Mutating a minibinder against a DinB family protein

The binder covered a patch of helices and neighbouring strands on a DinB family protein from Bacillaceae, a surface that mixed hydrophobic side chains with polar and positively charged ones. A structure prediction model supplied every structure and outcome described here, and none was measured.

Target sequence: MQAKSNSSIFTTSLLQALCHKTELAEYFLRKHKINPEDEWISTASMVDCLFHVEEKVGSSTLKRIGANIAHAAPAPAPIKGSFYEFLEVDLNDIYKMNHQQLNAGFSVLPVKGNYLVDLNNNPYPITFNRGLIAGFSFKHQALHNIFEVDKDRIMVERVI

Starting binder, 92 residues: NDDDDEDMAKVEKLFEEFKKLTPGLGAKITRKGKHKVEFSLSGGKSFVYDLKKKTFQNKEAMVEFVKKLDESARTLLIKIFHTLDNIDVDDN

This is the structural model for those sequences.
């Protein structure tokens, strides 16, 4: 049985990131055999779709998709404490709830008052994950400097 | 390049709403070259958002800026930065 990703927010988030260019969004979904009516889709199909979007449209579109998903995602519990506590605990719970047959997520390590997010076992493009983290930061009413330190790691620095 | 102008127009529209929520504070937004946006209030220091690096500069001024905002203005400011975060200046 292959890995599955919850798709209930994905297609809307993609359309929004493409500035409501419906035909373009439909092209990517059709190309990767993603039915927008399905609640669960192949993780491989979603990953391939995201890499294809990045190749054809750009990395900022992936950041927007990730941020849009974070904005639309229901909170599983009231957000408590700092955004760092959210990243360390709650984000992995959200990731687990939205995947089947996939043992991957986020590892978070404190570094001198900032936080390093390790994506080594995360199948999604790093720019998508950077967008997701930024989206949750905005939702948490916080601003961070968020930047890729290498192909597998994102630094999160609190600004306010 | 033309995409940058459209995205900045969205930011400017949101900033006009922000000015309505902050009457008397003299809020300004200024494009500084290709990659930077400057924010200030009357009599206050400015801070800068780098559109390419997606990072804030002069955090002390930013803290002072935010302290003068009520909850509605702060929420709209965060929405403005969310919009700026999504602008692609050099991916294509």
């Amino acid at each position: 049985m292959q890995a599955k990703s919850n798709s209930s927010i994905f297609t809307t988030s993609l359309l929004q990131a493409l500035c409501h260019k419906t035909e373009l969004a439909e092209y990517f979904l059709r190309k990767h055999k993603i039915n927008p009516e399905d609640e669960w889709i192949s993780t491989a199909s979603m990953v391939d779709c995201l890499f294809h979007v990045e190749e054809k449209v750009g990395s900022s579109t992936l950041k927007r998709i990730g941020a849009n998903i974070a904005h639309a995602a229901p909170a599983p519990a009231p957000i408590k404490g700092s955004f760092y506590e959210f990243l360390e605990v709650d984000l992995n719970d959200i990731y687990k709830m939205n995947h089947q047959q996939l043992n991957a997520g986020f590892s978070v390590l404190p570094v001198k008052g900032n936080y390093l997010v390790d994506l080594n076992n995360n199948p999604y493009p790093i720019t998508f994950n950077r967008g997701l983290i930024a989206g949750f930061s905005f939702k948490h009413q916080a601003l961070h400097n968020i930047f890729e330190v290498d192909k597998d790691r994102i630094m999160v620095e609190r600004v306010i | 390049n033309d995409d940058d102008d459209e995205d900045m127009a969205k930011v400017e529209k949101l900033f006009e709403e922000f000015k309505k929520l902050t009457p008397g504070l003299g809020a300004k937004i200024t494009r500084k070259g290709k990659h930077k946006v400057e924010f200030s209030l009357s009599g206050g220091k400015s801070f800068v958002y780098d559109l390419k690096k997606k990072t804030f500069q002069n955090k002390e001024a930013m803290v002072e800026f935010v302290k003068k905002l009520d909850e509605s203005a702060r929420t709209l400011l965060i929405k403005i930065f969310h919009t700026l975060d999504n602008i692609d200046v050099d991916d294509n």

Each mutant was made from the baseline, the best design up to that point, and compared with it.

The first mutant changed threonine 55 to aspartate, lysine 59 to leucine and asparagine 86 to aspartate. These binder residues had touched the target's Asn145, Val159 and Arg64, respectively. Predicted affinity fell sharply. The model could not place the mutant reliably, and no single mutation could be blamed.

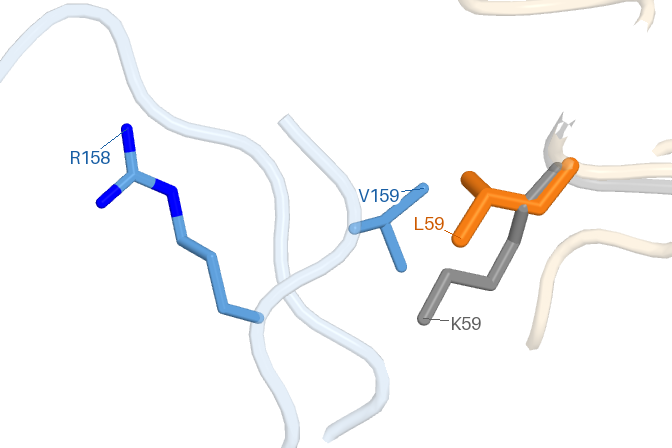
Lysine 59 to leucine, overlaid on the earlier pose near Arg158 and Val159, with the old side chain gray, the new one orange and target residues blue. Only one of the repeated predictions is pictured each time, with dashes for its possible hydrogen bonds; the text counts only contacts that most of the models share.

Next came isoleucine 78 to leucine, in the binder's third helix, where isoleucine lay against the target's Phe138, Gln141 and Leu143. This mutant came out far behind in the prediction, with no dependable pose. Leucine is equally hydrophobic but branches farther from the backbone, so shape probably mattered here.

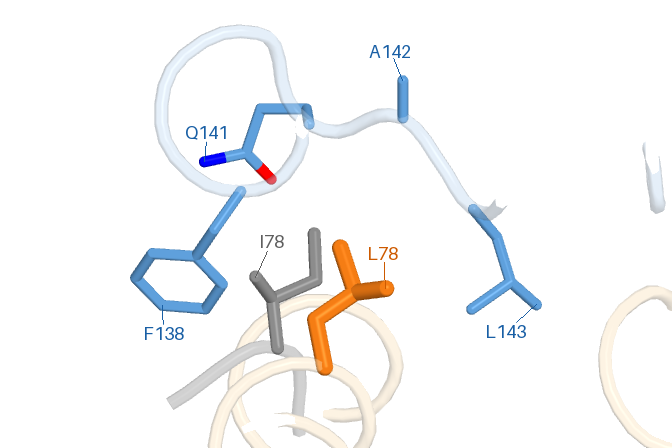
Isoleucine 78 to leucine, with the target's Phe138, Gln141, Ala142 and Leu143.

Glutamate 71 to proline altered a residue in the same helix that had no lasting contact with the target. Predicted affinity rose, and the mutant became the baseline. Pro71 made no steady contact either, but the binder's Thr55, Ile78 and Lys79 gained contacts with Phe147, Ala142 and Phe138, while Met62 and Ile78 left Leu143. Proline restricts the backbone and may have adjusted how the helix sat.

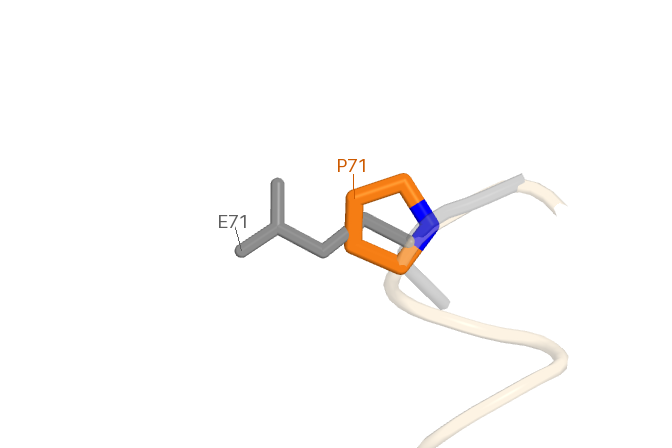
Glutamate 71 to proline, with the old binder overlaid on the new pose and no target residue close enough to draw.

Serine 46 to proline changed the binder's third strand, also at a position without steady target contact. The mutant came out behind in the prediction. Pro46 stayed off the interface, yet the binder's Phe56 lost its packing on Leu143 and Val159. Proline lacks the backbone hydrogen that strands use for pairing, so it may have distorted the sheet carrying Phe56.

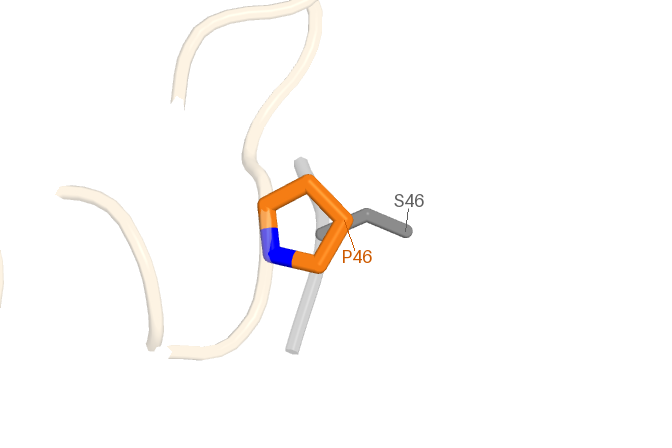
Serine 46 to proline, with no target residue close enough to draw.

In the binder's fourth strand, threonine 55 to isoleucine replaced a residue resting on the target's Asn145 and Phe147. Predicted affinity fell. Isoleucine touched the same partners, and mixed gains and losses elsewhere offered no clear explanation.

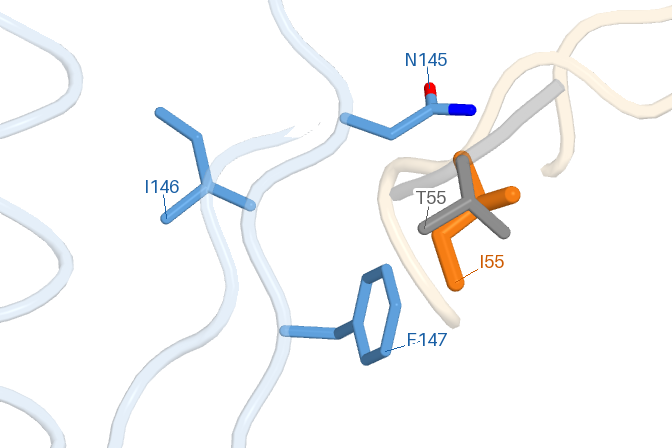
Threonine 55 to isoleucine, with the target's Asn145, Ile146 and Phe147.

Valine 63 to isoleucine, isoleucine 78 to threonine and aspartate 88 to glutamate were tried together. The binder's Val63 had touched Val159, Ile78 had lain against Phe138, Gln141, Ala142 and Ile160, and Asp88 had hydrogen-bonded to Ser60. The prediction put this mutant far behind and gave it no reliable pose. A polar threonine in a largely hydrophobic site was a plausible cause, but it was not tested alone.

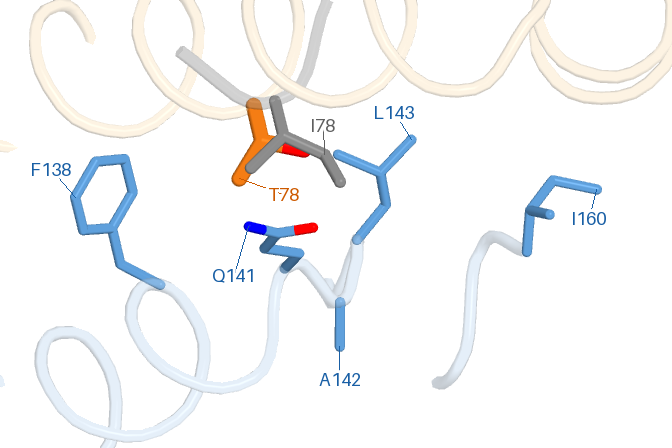
Isoleucine 78 to threonine, with the target's Phe138, Gln141, Ala142, Leu143 and Ile160.

Arginine 74 to tryptophan changed a third-helix residue that leaned on the target's Ile160. Predicted affinity dropped steeply, and the binder's placement became uncertain. The rigid ring may not have fitted where a flexible chain had.

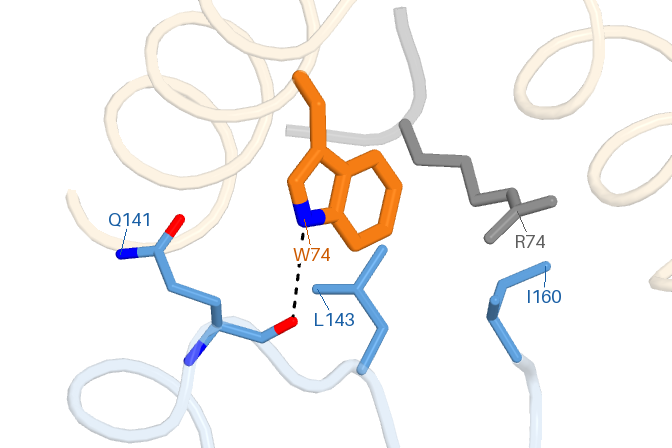
Arginine 74 to tryptophan, with the target's Gln141, Leu143 and Ile160.

Another mutant combined lysine 59 to proline, arginine 74 to glutamate and phenylalanine 81 to tyrosine. On the target, the lysine had touched Glu157 and Val159, the arginine Ile160, and the phenylalanine Leu143. It came out behind in the prediction. Glu74 and Tyr81 kept their partners, but Pro59 only grazed the target, and the binder's Asp85 lost its salt bridge to Arg130. Those losses may have contributed, though the mutations' effects could not be separated.

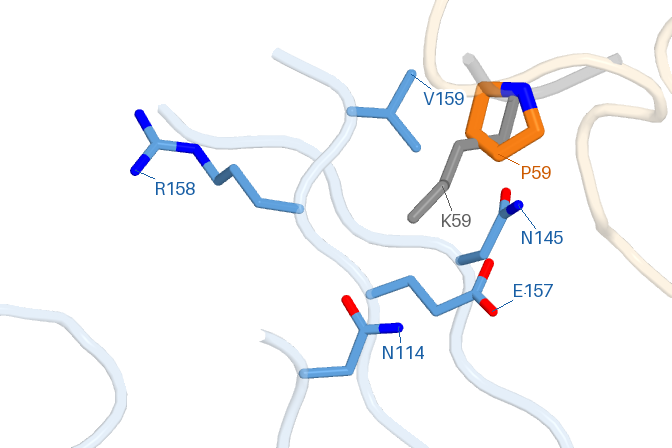
Lysine 59 to proline, with the target's Asn114, Asn145, Glu157, Arg158 and Val159.

Aspartate 2 to lysine and aspartate 3 to glutamine, in the binder's first helix, were joined by methionine 62 to valine in its second. Asp2 had no steady partner, Asp3 touched the target's Cys19, and Met62 touched Val159. Predicted affinity rose greatly, and all three were carried forward. Their own partners were unchanged, but the binder's Phe56, Ile78 and Asp85 gained packing on Asn145, Leu143 and Phe138, while some other contacts lapsed. The smaller valine might have let the binder settle differently, or the less acidic tip might have helped, but neither was isolated.

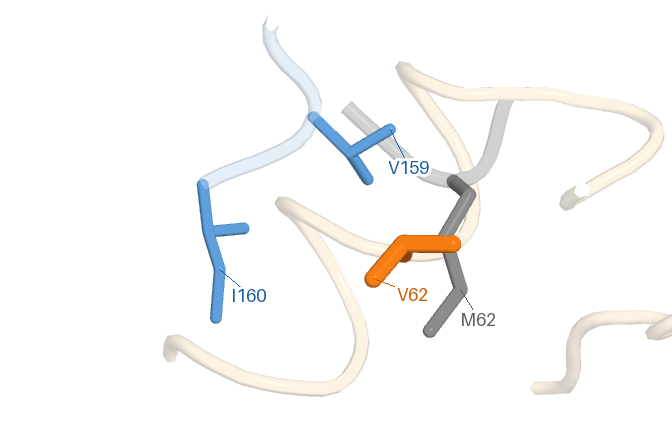
Methionine 62 to valine, with the target's Val159 and Ile160.

Isoleucine 78 to valine shortened a side chain that now touched the target's Gln141, Leu143 and Ile160. Predicted affinity held about level, and the baseline kept isoleucine. Valine lost Ile160 but touched Phe138. Taken with the leucine and threonine mutants, this suggested that the site suited a hydrophobic side chain branched next to the backbone.

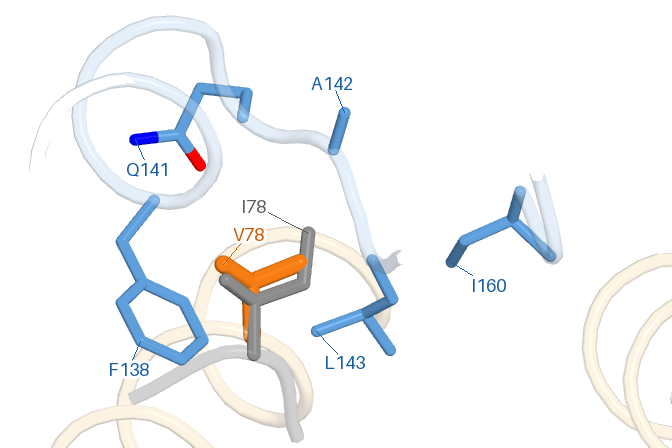
Isoleucine 78 to valine, with the target's Phe138, Gln141, Ala142, Leu143 and Ile160.

Phenylalanine 56 to tryptophan was combined with threonine 75 to serine and asparagine 86 to glutamine. The binder's Phe56 had packed against Leu143, Asn145 and Val159, Thr75 had brushed Gln141, and Asn86 had rested on Arg64. The mutant came out far behind in the prediction. Backbone hydrogen bonds survived, but Trp56 stopped packing on Asn145, Gln86 on Arg64, and Ile78 on Leu143. The larger ring may have pried the surfaces apart, although the other mutations could also have been responsible.

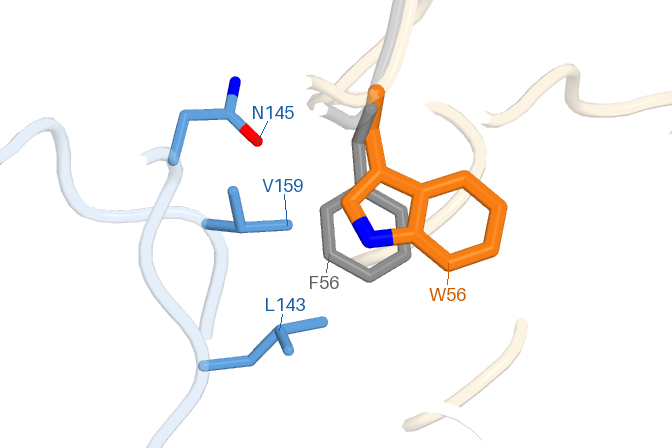
Phenylalanine 56 to tryptophan, with the target's Leu143, Asn145 and Val159.

Lysine 54 to glutamate reversed a charge on the binder's fourth strand that only skimmed the target's Lys63, Arg130 and Asn145. Predicted affinity fell a long way. Glu54 did form salt bridges with Lys63 and Arg130, but the binder's Asp85 traded its bridge to Arg130 for one to Lys63. The acids may have competed, though the contacts hardly explained so large a loss.

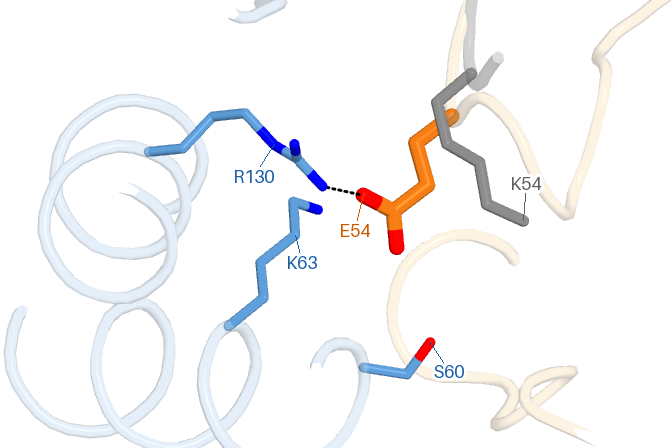
Lysine 54 to glutamate, with the target's Ser60, Lys63 and Arg130.

Asparagine 86 to methionine changed a third-helix residue that lay against the target's Arg64 and shared a backbone hydrogen bond with it. The mutant came out ahead in the prediction and became the baseline. Met86 kept that bond and spread across Lys63, Arg64 and Ala67, while the binder's Glu6 and Thr75 gained hydrogen bonds to His20 and Gln141. Lysine and arginine have long hydrocarbon stems, which together with the alanine probably made a good bed for a flexible, nonpolar side chain.

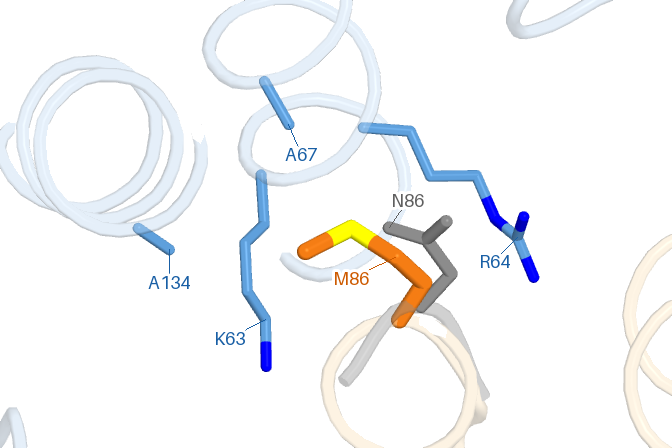
Asparagine 86 to methionine, with the target's Lys63, Arg64, Ala67 and Ala134.

Lysine 59 to proline was then tried alone, where the lysine touched the target's Val159. The prediction showed about no change, and lysine stayed. Proline also packed on Val159, suggesting that this contact did not need a charge. The earlier loss in the mutant containing Pro59 may therefore have come from its companion mutations, although the baseline had since changed.

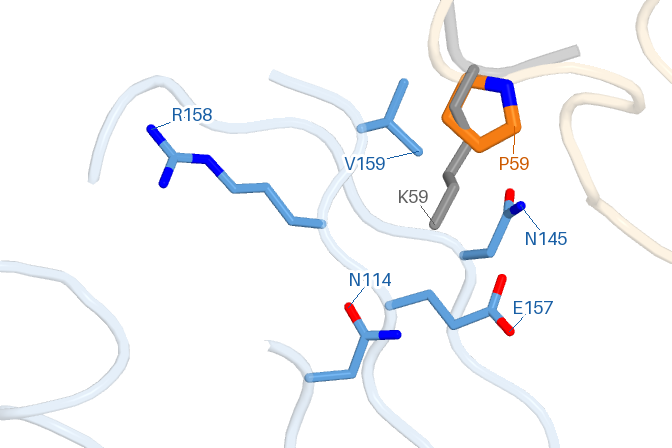
Lysine 59 to proline, with the target's Asn114, Asn145, Glu157, Arg158 and Val159.

Glutamate 6 to serine, phenylalanine 81 to leucine and aspartate 85 to glutamate were made together. The binder's Glu6 had hydrogen-bonded to His20, Phe81 had touched Leu143, and Asp85 had formed salt bridges with Lys63 and Arg130. Predicted affinity fell. Leu81 still touched Leu143, but Ser6 lost His20, and Glu85 kept only a backbone hydrogen bond to Lys63. The lost polar contacts were likely contributors, in unknown shares.

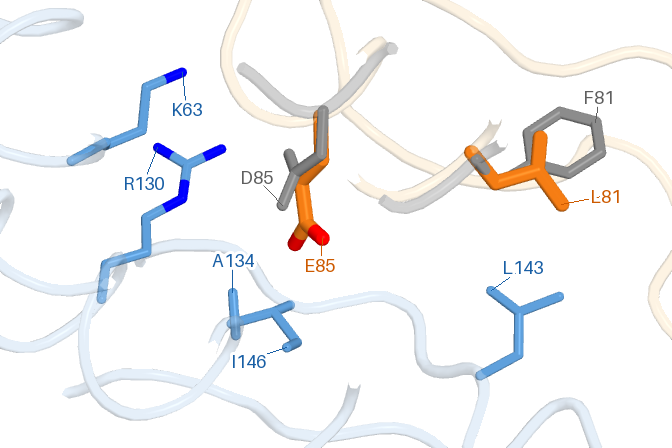
Aspartate 85 to glutamate and phenylalanine 81 to leucine, with the target's Lys63, Arg130, Ala134, Leu143 and Ile146.

The best design overall was the Met86 mutant, which also carried Lys2, Gln3, Val62 and Pro71. It came out far ahead of the start in the prediction, with a confidently modelled interface.

Final binder: NKQDDEDMAKVEKLFEEFKKLTPGLGAKITRKGKHKVEFSLSGGKSFVYDLKKKTFQNKEAVVEFVKKLDPSARTLLIKIFHTLDMIDVDDN

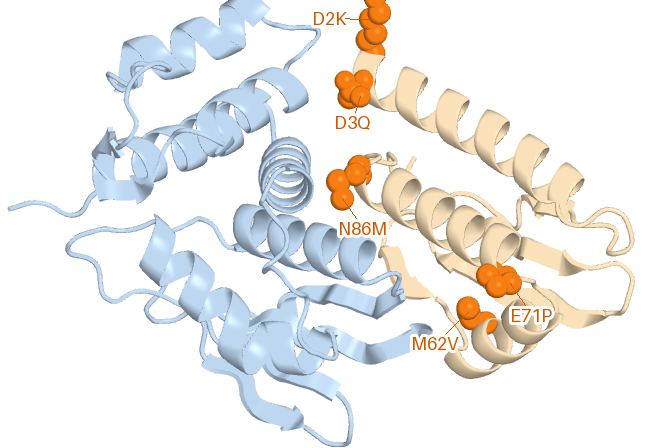
The final complex, with the target pale blue, the binder pale orange and side chains that differ from the start as orange spheres.

The predictions favored a binder that covered the target's Phe138, Leu143, Val159 and Ile160 with well-fitted hydrophobic side chains. On the binder, that meant isoleucine or valine at 78, supported by Phe56, Phe81, Val62 and Val66, with the backbone of Phe56 hydrogen-bonded to the target's Asn145. Over the target's Lys63, Arg64 and Ala67, they favored methionine at binder position 86. The best design also paired its acids with the target's positive charges, Asp85 with Lys63 and Arg130, and Asp4 and Asp7 with Arg64, though these were not tested singly. Away from the interface, proline was favored at binder position 71.

The predictions argued against leucine at binder position 78, tryptophan at 74, glutamate at 54, isoleucine at 55 and proline at 46. Tryptophan at 56, threonine at 78 and glutamate at 85 were suspect only as parts of combined mutants. Neither added hydrophobic bulk nor a new salt bridge was enough by itself to raise predicted affinity.